A binder for the CSD domain-containing protein from Pseudomonas faces a chemically mixed surface. Aromatic and aliphatic side chains lie exposed on the strands, with lysines and acidic residues close by, so an antibody must cover nonpolar groups without stripping water from charges it cannot pair.

Target sequence: MSIRHQGTIKWFSEDKGFGFIIPQEGPDLFIHTNSFESRSFRGPNEGQLVSYQLIVGPKGFEAGQVRER

Starting antibody Fv: VH: EVQLVQSGAEVKKPGASVKVSCKASGYTFTSYTMHWVRQAPGQGLEWIGGIVPAYNEAKYRQKFQGRVTMTADTSTSTVYMELSSLRSEDTAVYYCARADSTYDRDGYDVTIVVWGQGTLVTVSS VL: DVQVTQSPSSLSASVGDRVTITCRSSQSLSDGFAKNLLSWYLHKPGKAPQLLIYEASKRASGVPDRFSGSGSGTDFTLTISSLQPEDFATYYCMQIYFANYTFGQGTKVEIK

The two are predicted to dock like this:
């Protein structure tokens, strides 16, 4: 069982391949092209409701397995 | 003003545990991560671990796995570090420190800017 | 874990000297999304560490112009262009890699 958290896409730059999530609580979380769970998630738009898992990446705590809600 | 205020000095015997507190004020406690760094006499700075207070989730340096526990109490804006099975080489000044994230459309960085005043822990027979 | 090695371990210098300290990391942070995660700290006994340089080359607020940083990948340099009496201290580089914060062993700058 994995704990999922909720937040919204703050912004995502398709040109740079990264962006951020505003979580319900906690620090803003880095996301990149490979953070999204699957092909079912269509292009991240600012303000899109998402769920995610907290993971460890090169910069520290990041969001992974990001899903559209 | 951002402040991190730590609990007072401790004297412990080998084999005991110590729990140091770090009370944060002047900012939104749950929006940042908190870290612990120590310096033993004559030695350099050594990162022990960090915690995400919003989730009460921590990551420890491998050397300390099994002996350190970090927790956060969001109701009091306080982070705790407990180190068990103390040895003489654990004698050090222990600092809590807040990490700040900076980012823009060109990149992302994390630094430690705000430090507590330090807590001397002495382990002696 | 990432290993971070500073050189030299100590040095002696006079006020007015140019001082150069190097920092080498066993891992390059190359995820393609990040600026260099290398910072420099000044530390004096009895005081908390002070951030000097972040993102390898940017001066923190209130840090004098004589401090500069450079480098990328695995090799980084802190330069003090004209050493002042308050600069005699121990200097640490620090790198973040997969939530591990690793300090170099330190470089003690002593008066000659």
């Amino acid at each position: 069982m994995s704990i999922r958290h909720q937040g919204t896409i703050k912004w995502f730059s398709e040109d740079k391949g990264f962006g951020f999530i505003i979580p319900q609580e906690g620090p803003d979380l880095f996301i990149h092209t490979n953070s999204f769970e699957s092909r079912s998630f269509r292009g991240p738009n600012e303000g899109q409701l998402v769920s995610y898992q907290l993971i460890v990446g090169p910069k520290g705590f990041e969001a992974g397995q990001v899903r559209e809600r | 003003e951002v402040q991190l205020v730590q609990s007072g000095a401790e004297v412990k015997k080998p084999g005991a545990s110590v729990k140091v507190s770090c009370k944060a004020s002047g900012y939104t406690f749950t929006s940042y991560t908190m870290h612990w760094v120590r310096q033993a006499p004559g030695q350099g700075l050594e990162w022990i671990g960090g915690i995400v207070p919003a989730y009460n989730e921590a990551k420890y340096r491998q050397k300390f796995q099994g002996r350190v526990t970090m927790t956060a109490d969001t109701s009091t804006s306080t982070v705790y570090m407990e180190l068990s099975s103390l040895r003489s080489e654990d004698t050090a000044v222990y600092y809590c420190a807040r990490a700040d994230s900076t980012y823009d459309r060109d990149g992302y960085d994390v630094t430690i800017v705000v430090w507590g005043q330090g807590t001397l822990v002495t382990v002696s027979s | 874990d990432v290993q971070v090695t500073q050189s030299p371990s100590s040095l002696s210098a006079s006020v007015g000297d140019r001082v150069t300290i190097t920092c080498r990391s066993s891992q390059s942070l190359s995820d393609g999304f990040a600026k260099n995660l290398l910072s420099w700290y000044l530390h004096k006994p009895g005081k908390a560490p002070q951030l000097l340089i972040y993102e390898a080359s940017k001066r923190a607020s209130g840090v004098p112009d004589r401090f500069s940083g450079s480098g990328s990948g695995t090799d980084f340099t802190l330069t003090i262009s004209s050493l002042q009496p308050e600069d005699f201290a121990t200097y640490y580089c620090m790198q973040i890699y997969f939530a591990n914060y690793t300090f170099g062993q330190g470089t003690k700058v002593e008066i000659k």

HC and LC mark the binder's heavy and light chains, and residues without a chain label belong to the target. Numbering is sequential along each chain and follows no antibody convention. Each candidate derives from the baseline, the best design up to that point. All structures and outcomes are computed, and none has been checked by experiment.

## Candidate 1

HC Y55→L with HC D106→G gives a predicted loss. In the baseline, the CDR-H2 tyrosine rests against H5 and L54 and hydrogen-bonds to Y52 and the E25 backbone, while the CDR-H3 aspartate pairs with K16. Neither replacement can supply those polar bonds, although the variant's own contacts are uncertain.

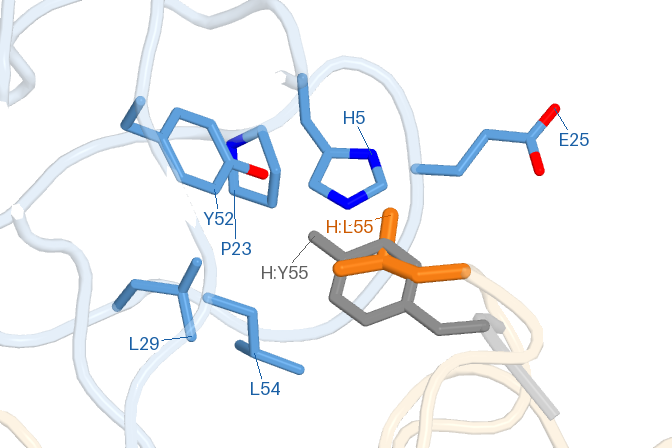
HC Y55→L near H5, E25, Y52 and L54, with the old side chain gray, the new one orange and target residues blue. Here and below, any dashes link polar atoms that lie close in one sampled model; some don't hold up in repeat predictions, and the text doesn't count them.

## Candidate 2

LC A34→G, LC I96→V, LC Y97→L and LC A99→E are together inferior by the score. The first three sites only graze the target, whereas LC A99 in CDR-L3 lies against G60. Glutamate may fit poorly there, but no reliable complex is available to show it.

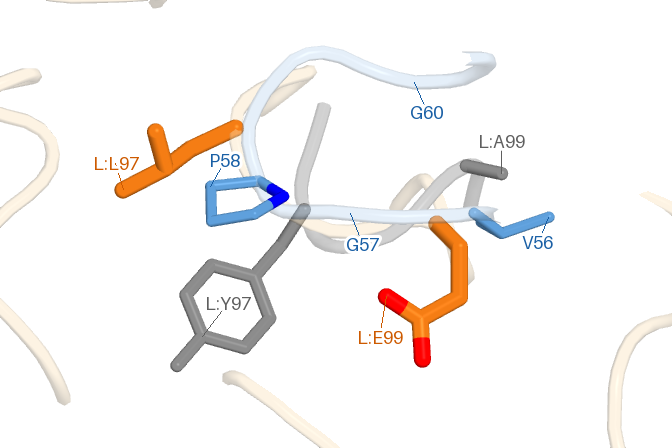
LC A99→E and LC Y97→L beside V56, P58 and G60.

## Candidate 3

With HC E57→D, HC Y103→F, HC R105→E and HC Y108→E, the modelled interaction gets much weaker. HC Y103 hydrogen-bonds to K10 and D28, HC R105 leans on W11, and HC Y108 covers F20, F30 and K59. The variant cannot be placed reliably, but removing a hydroxyl and bringing carboxylates to aromatic rings are both plausible costs.

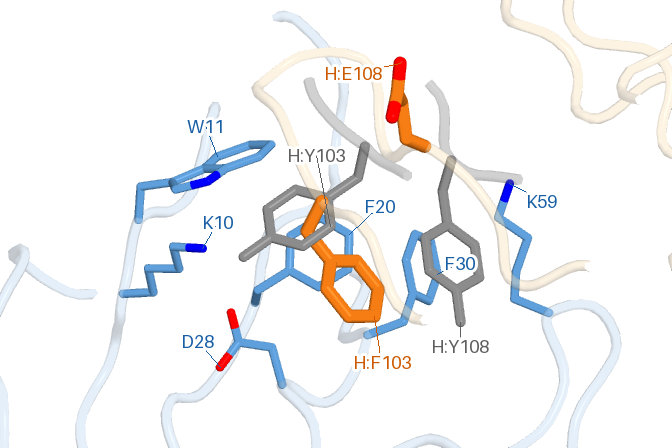
HC Y103→F and HC Y108→E with K10, W11, F20, D28 and F30.

## Candidate 4

Combining HC A54→H, HC E57→M, HC D106→I and LC D31→I is predicted to be severely damaging. Histidine needs more room than the alanine beside E25, methionine alters the contact with L54, and isoleucine cannot form the salt bridge to K16. The new geometry is unresolved, so each remains a possible cause.

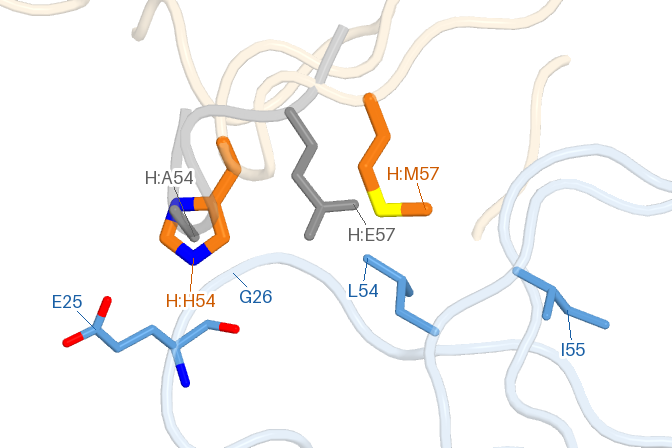
HC E57→M and HC A54→H near E25 and L54.

## Candidate 5

HC S31→L, HC Y103→I, LC I96→M and LC A99→T produce a predicted loss. HC Y103 sets its ring against W11 and F20 while bonding to their charged neighbours. Isoleucine offers neither a flat ring nor a polar group, which may contribute, though its position is uncertain.

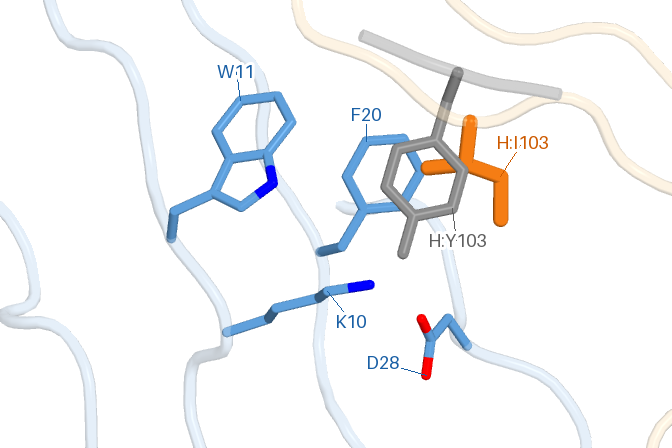
HC Y103→I among K10, W11, F20 and D28.

## Candidate 6

The set HC T30→H, HC E57→M, HC G107→V and HC V110→Y is far inferior by the score. Apart from HC E57 against L54, these positions only skim the target. All three marginal sites gain bulk, and losing glycine could strain CDR-H3, but without a dependable structure the contacts do not explain so large a drop.

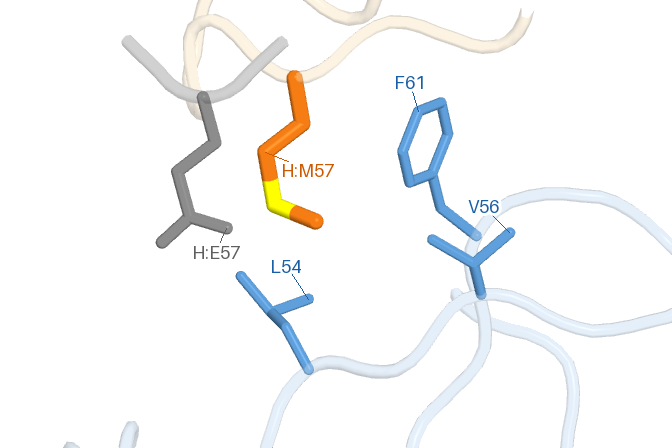
HC E57→M beside L54, V56 and F61.

## Candidate 7

HC V52→Y, HC Y55→N, HC G107→I and HC Y108→Q bring a large predicted loss. A bulky ring replaces the valine lying against P27 and F61, while two interface tyrosines become smaller amides. Crowding and lost aromatic packing are reasonable inferences from the baseline, as the variant has no trustworthy placement.

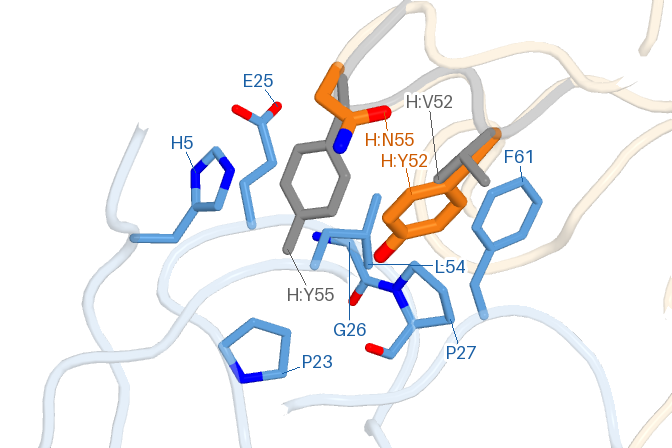
HC Y55→N and HC V52→Y overlaid on the baseline pose near H5, P27, L54 and F61.

## Candidate 8

Pairing HC Y55→K with LC I96→T makes the modelled interaction much weaker. LC I96 merely brushes P58 and K59, so suspicion falls on the lysine, which would put a flexible cation where a ring meets H5 and L54. Its actual position is undetermined.

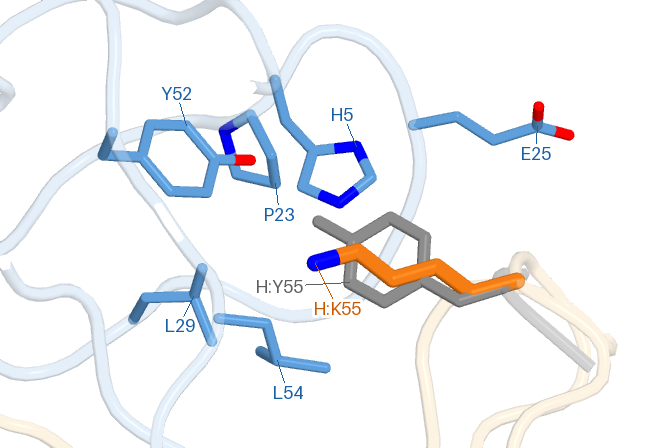
HC Y55→K overlaid on the baseline pose beside H5, E25, Y52 and L54.

## Candidate 9

HC Y55→G, HC Y108→F, LC F33→W and LC Y97→R are predicted to be highly damaging. Glycine removes the CDR-H2 side chain altogether, and tryptophan may be too large where LC F33, in CDR-L1, meets F18, F30 and H32. The complex is too uncertain to separate these effects.

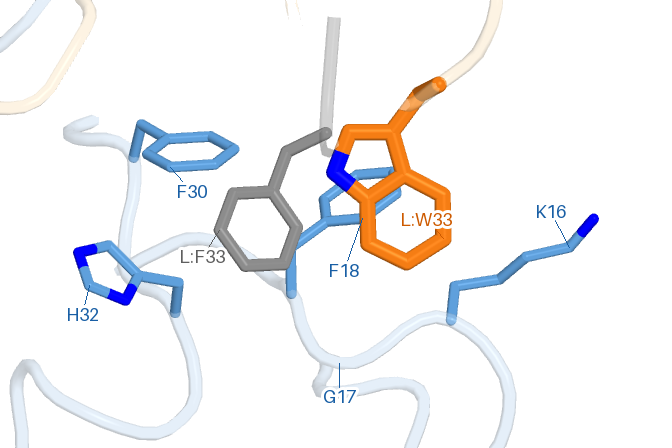
LC F33→W overlaid on the baseline pose near F18, F30 and H32.

## Candidate 10

HC Y55→V with LC F33→L is inferior by the score. Both substitutions exchange an interface ring for a smaller aliphatic group. No new contacts can be assigned, but hydrophobicity alone seems insufficient at one or both sites.

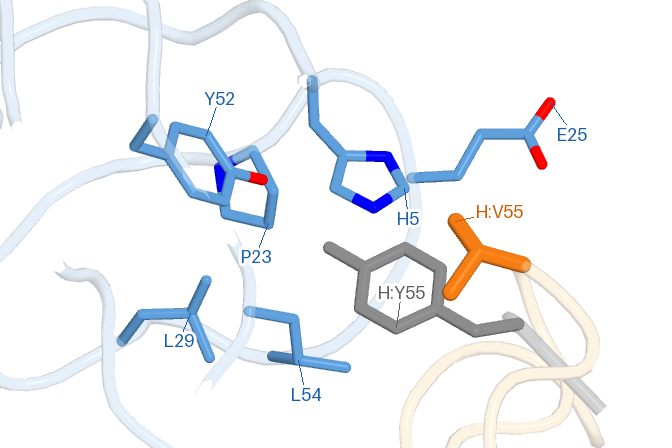
HC Y55→V with H5, E25, Y52 and L54.

## Candidate 11

HC R105→W, HC Y108→K, LC K35→E and LC I96→F give a large predicted loss. Tryptophan changes the partner of W11, and lysine replaces the ring covering F20 and F30. That lysine might also be repelled by target K59, although the variant's arrangement is unclear.

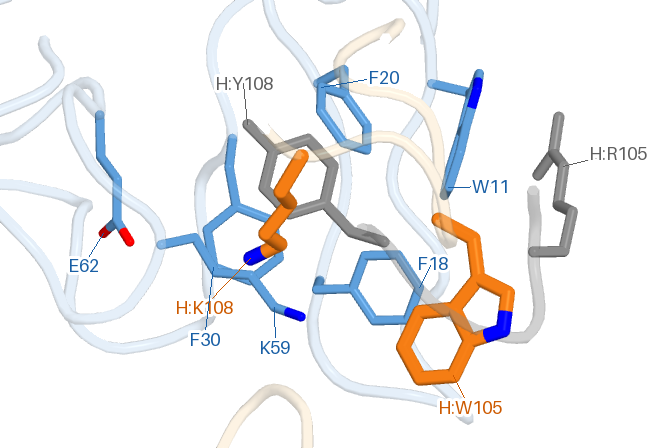
HC R105→W and HC Y108→K overlaid on the baseline pose near W11, F20, F30 and K59.

## Candidate 12

After HC Y55→T and LC I96→D, the modelled interaction gets weaker. Threonine retains a hydroxyl but is probably too short to reach the tyrosine's partners, Y52 and E25. Aspartate adds charge near P58 and K59, with consequences that the poorly defined complex leaves open.

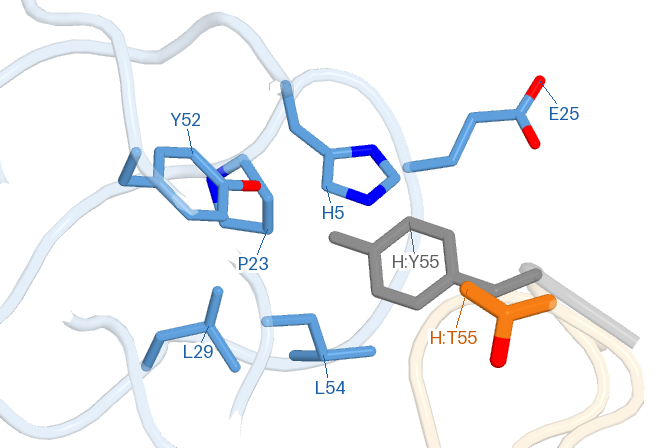
HC Y55→T near H5, E25, Y52 and L54.

## Candidate 13

HC E57→D, HC D104→E, LC A34→G and LC L37→I are predicted to be damaging. These conservative substitutions preserve charge while altering reach and shape, notably where HC E57 meets L54 and LC L37 meets K59. Close fit may matter here, but no reliable new contacts identify a cause.

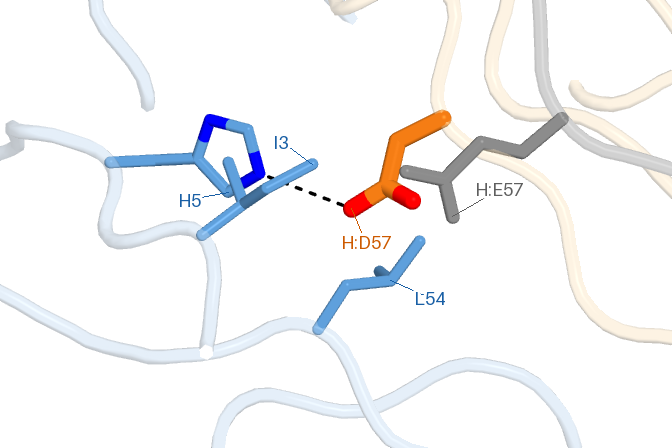
HC E57→D beside I3, H5 and L54.

## Candidate 14

HC Y55→D with HC Y108→F is far inferior by the score. Aspartate would trade ring packing for a negative charge near E25, while phenylalanine removes a hydroxyl from a residue touching K59. Either could matter, and the binding geometry is unresolved.

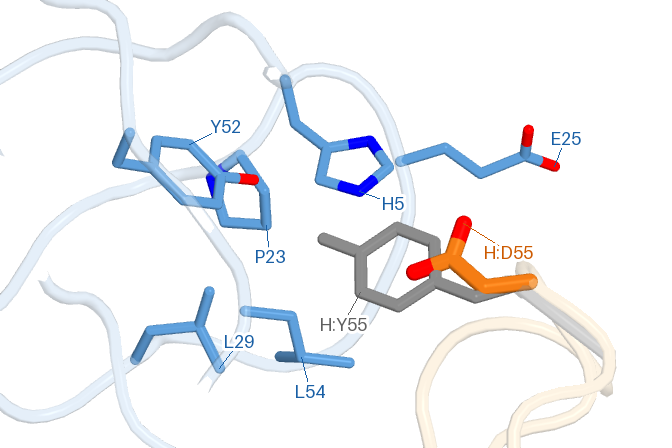
HC Y55→D overlaid on the baseline pose near H5, E25, Y52 and L54.

## Candidate 15

HC V52→I with HC S101→E gives a predicted gain, and both enter the baseline. Isoleucine keeps the CDR-H2 contacts with P27 and F61, perhaps filling the space better with its extra carbon. Neither serine nor glutamate at HC position 101 touches the target consistently at this stage.

Elsewhere, HC R105 acquires a salt bridge to E46 and LC F33 shifts from F30 to K16. HC Y55 loses its bond to the E25 backbone, and HC Y108 its packing against K59. The gain cannot be assigned to either substitution alone.

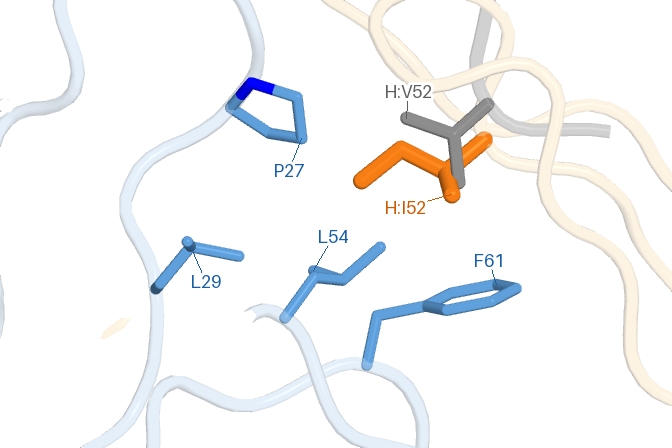
HC V52→I with P27, L29, L54 and F61.

## Candidate 16

HC I52→V, HC D109→T, LC S30→L and LC Y97→L make the modelled interaction weaker. The restored valine still meets P27 and F61 and adds L54, while the other sites remain marginal or out of contact. HC Y103 gains contacts with K10, W11 and D28, but HC R105 loses its bridge to E46 and LC F33 leaves K16. The result is compatible with a preference for HC I52 without isolating it.

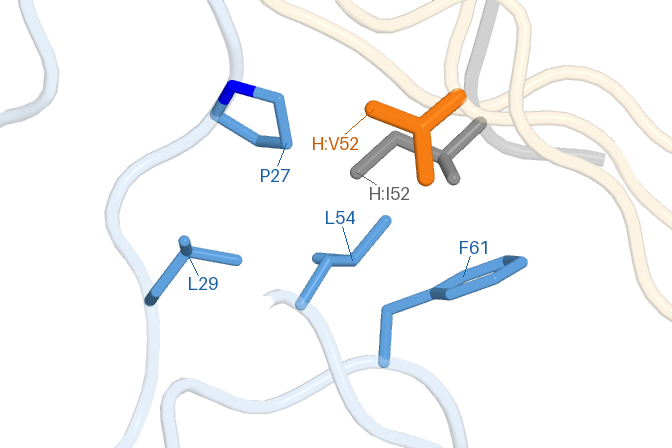
HC I52→V with P27, L29, L54 and F61.

## Candidate 17

HC S31→E, HC V110→I, LC I96→L and LC A99→P are far superior by the score, and all four are carried forward. HC I110 now lies against K59, which valine does not steadily reach. LC P99 exchanges alanine's backbone hydrogen bond to P58, present in the preceding baseline, for packing against V56, and may also stiffen CDR-L3. LC L96 begins to brush P58, while HC E31 stays at the fringe near G26 and P27.

HC Y103 gains contacts with K10, W11 and D28, and LC F33 leaves K16. Candidate 16 shares both changes, so the added nonpolar packing is a more plausible explanation, though individual contributions are unknown.

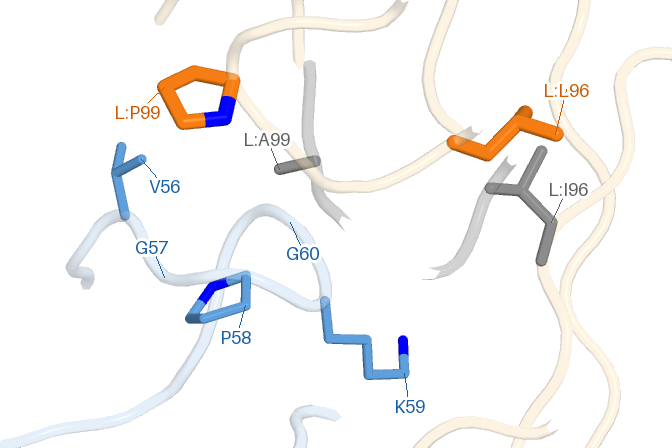
LC A99→P and LC I96→L along V56, P58, K59 and G60.

## Candidate 18

HC A54→M with LC F98→W produces a large predicted loss. HC A54 sits against E25, and LC F98 fits among V56, G60 and F61 while its backbone bonds to that of P58. Either enlargement could disturb a close fit, but the variant yields no dependable complex.

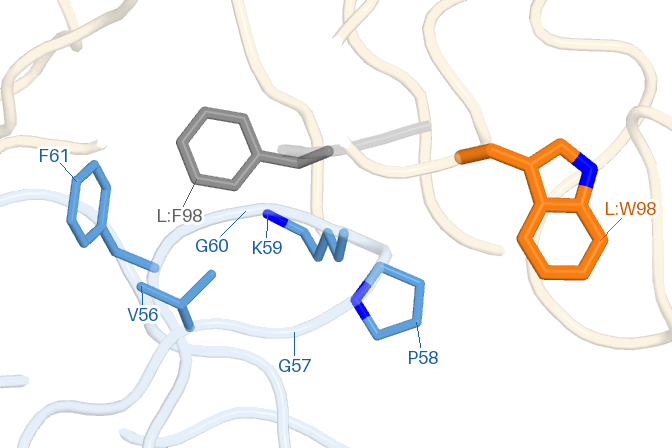
LC F98→W overlaid on the baseline pose near V56, P58, G60 and F61.

## What the predictions favor

The best design is candidate 17, far superior to the start by the score and with a confidently modelled interface. It carries HC S31→E, HC V52→I, HC S101→E, HC V110→I, LC I96→L and LC A99→P.

Final sequence: VH: EVQLVQSGAEVKKPGASVKVSCKASGYTFTEYTMHWVRQAPGQGLEWIGGIIPAYNEAKYRQKFQGRVTMTADTSTSTVYMELSSLRSEDTAVYYCARADETYDRDGYDITIVVWGQGTLVTVSS VL: DVQVTQSPSSLSASVGDRVTITCRSSQSLSDGFAKNLLSWYLHKPGKAPQLLIYEASKRASGVPDRFSGSGSGTDFTLTISSLQPEDFATYYCMQLYFPNYTFGQGTKVEIK

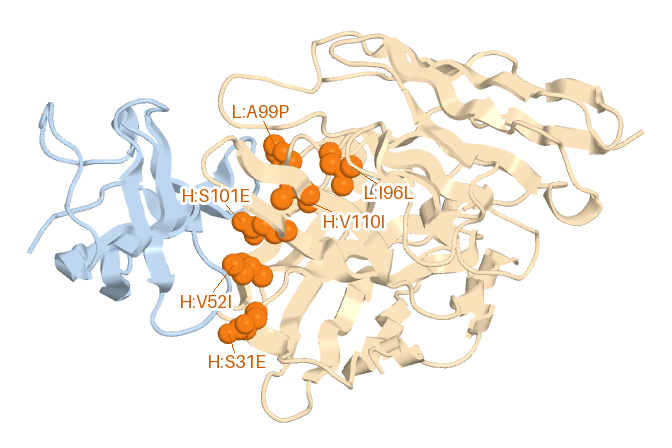
The final complex, with the target pale blue, the binder pale orange and side chains that differ from the start as orange spheres.

The predictions favor an aromatic core: HC Y103 against W11 and F20, HC Y108 against F30 and K59, HC Y55 against H5 and L54, LC F33 against F18, F30 and H32, and LC F98 against V56, G60 and F61. Tyrosine appears to suit HC positions 55 and 103 because it combines packing with hydrogen bonds, to Y52 and to K10 and D28 respectively.

Around these rings, the favored design places compact nonpolar side chains, with HC I52 on P27 and F61, HC I110 on K59 and LC P99 on V56. Complementary charges complete the interface: HC D106 pairs with K16, HC R105 with E46 and, in the final complex, HC E101 with K59.

The predictions disfavor combinations that replace the interface rings, remove these charge partners, alter HC E57 beside L54, or enlarge HC A54 or HC G107. Because every candidate changes several residues at once, these preferences are better supported as a pattern than at any single position.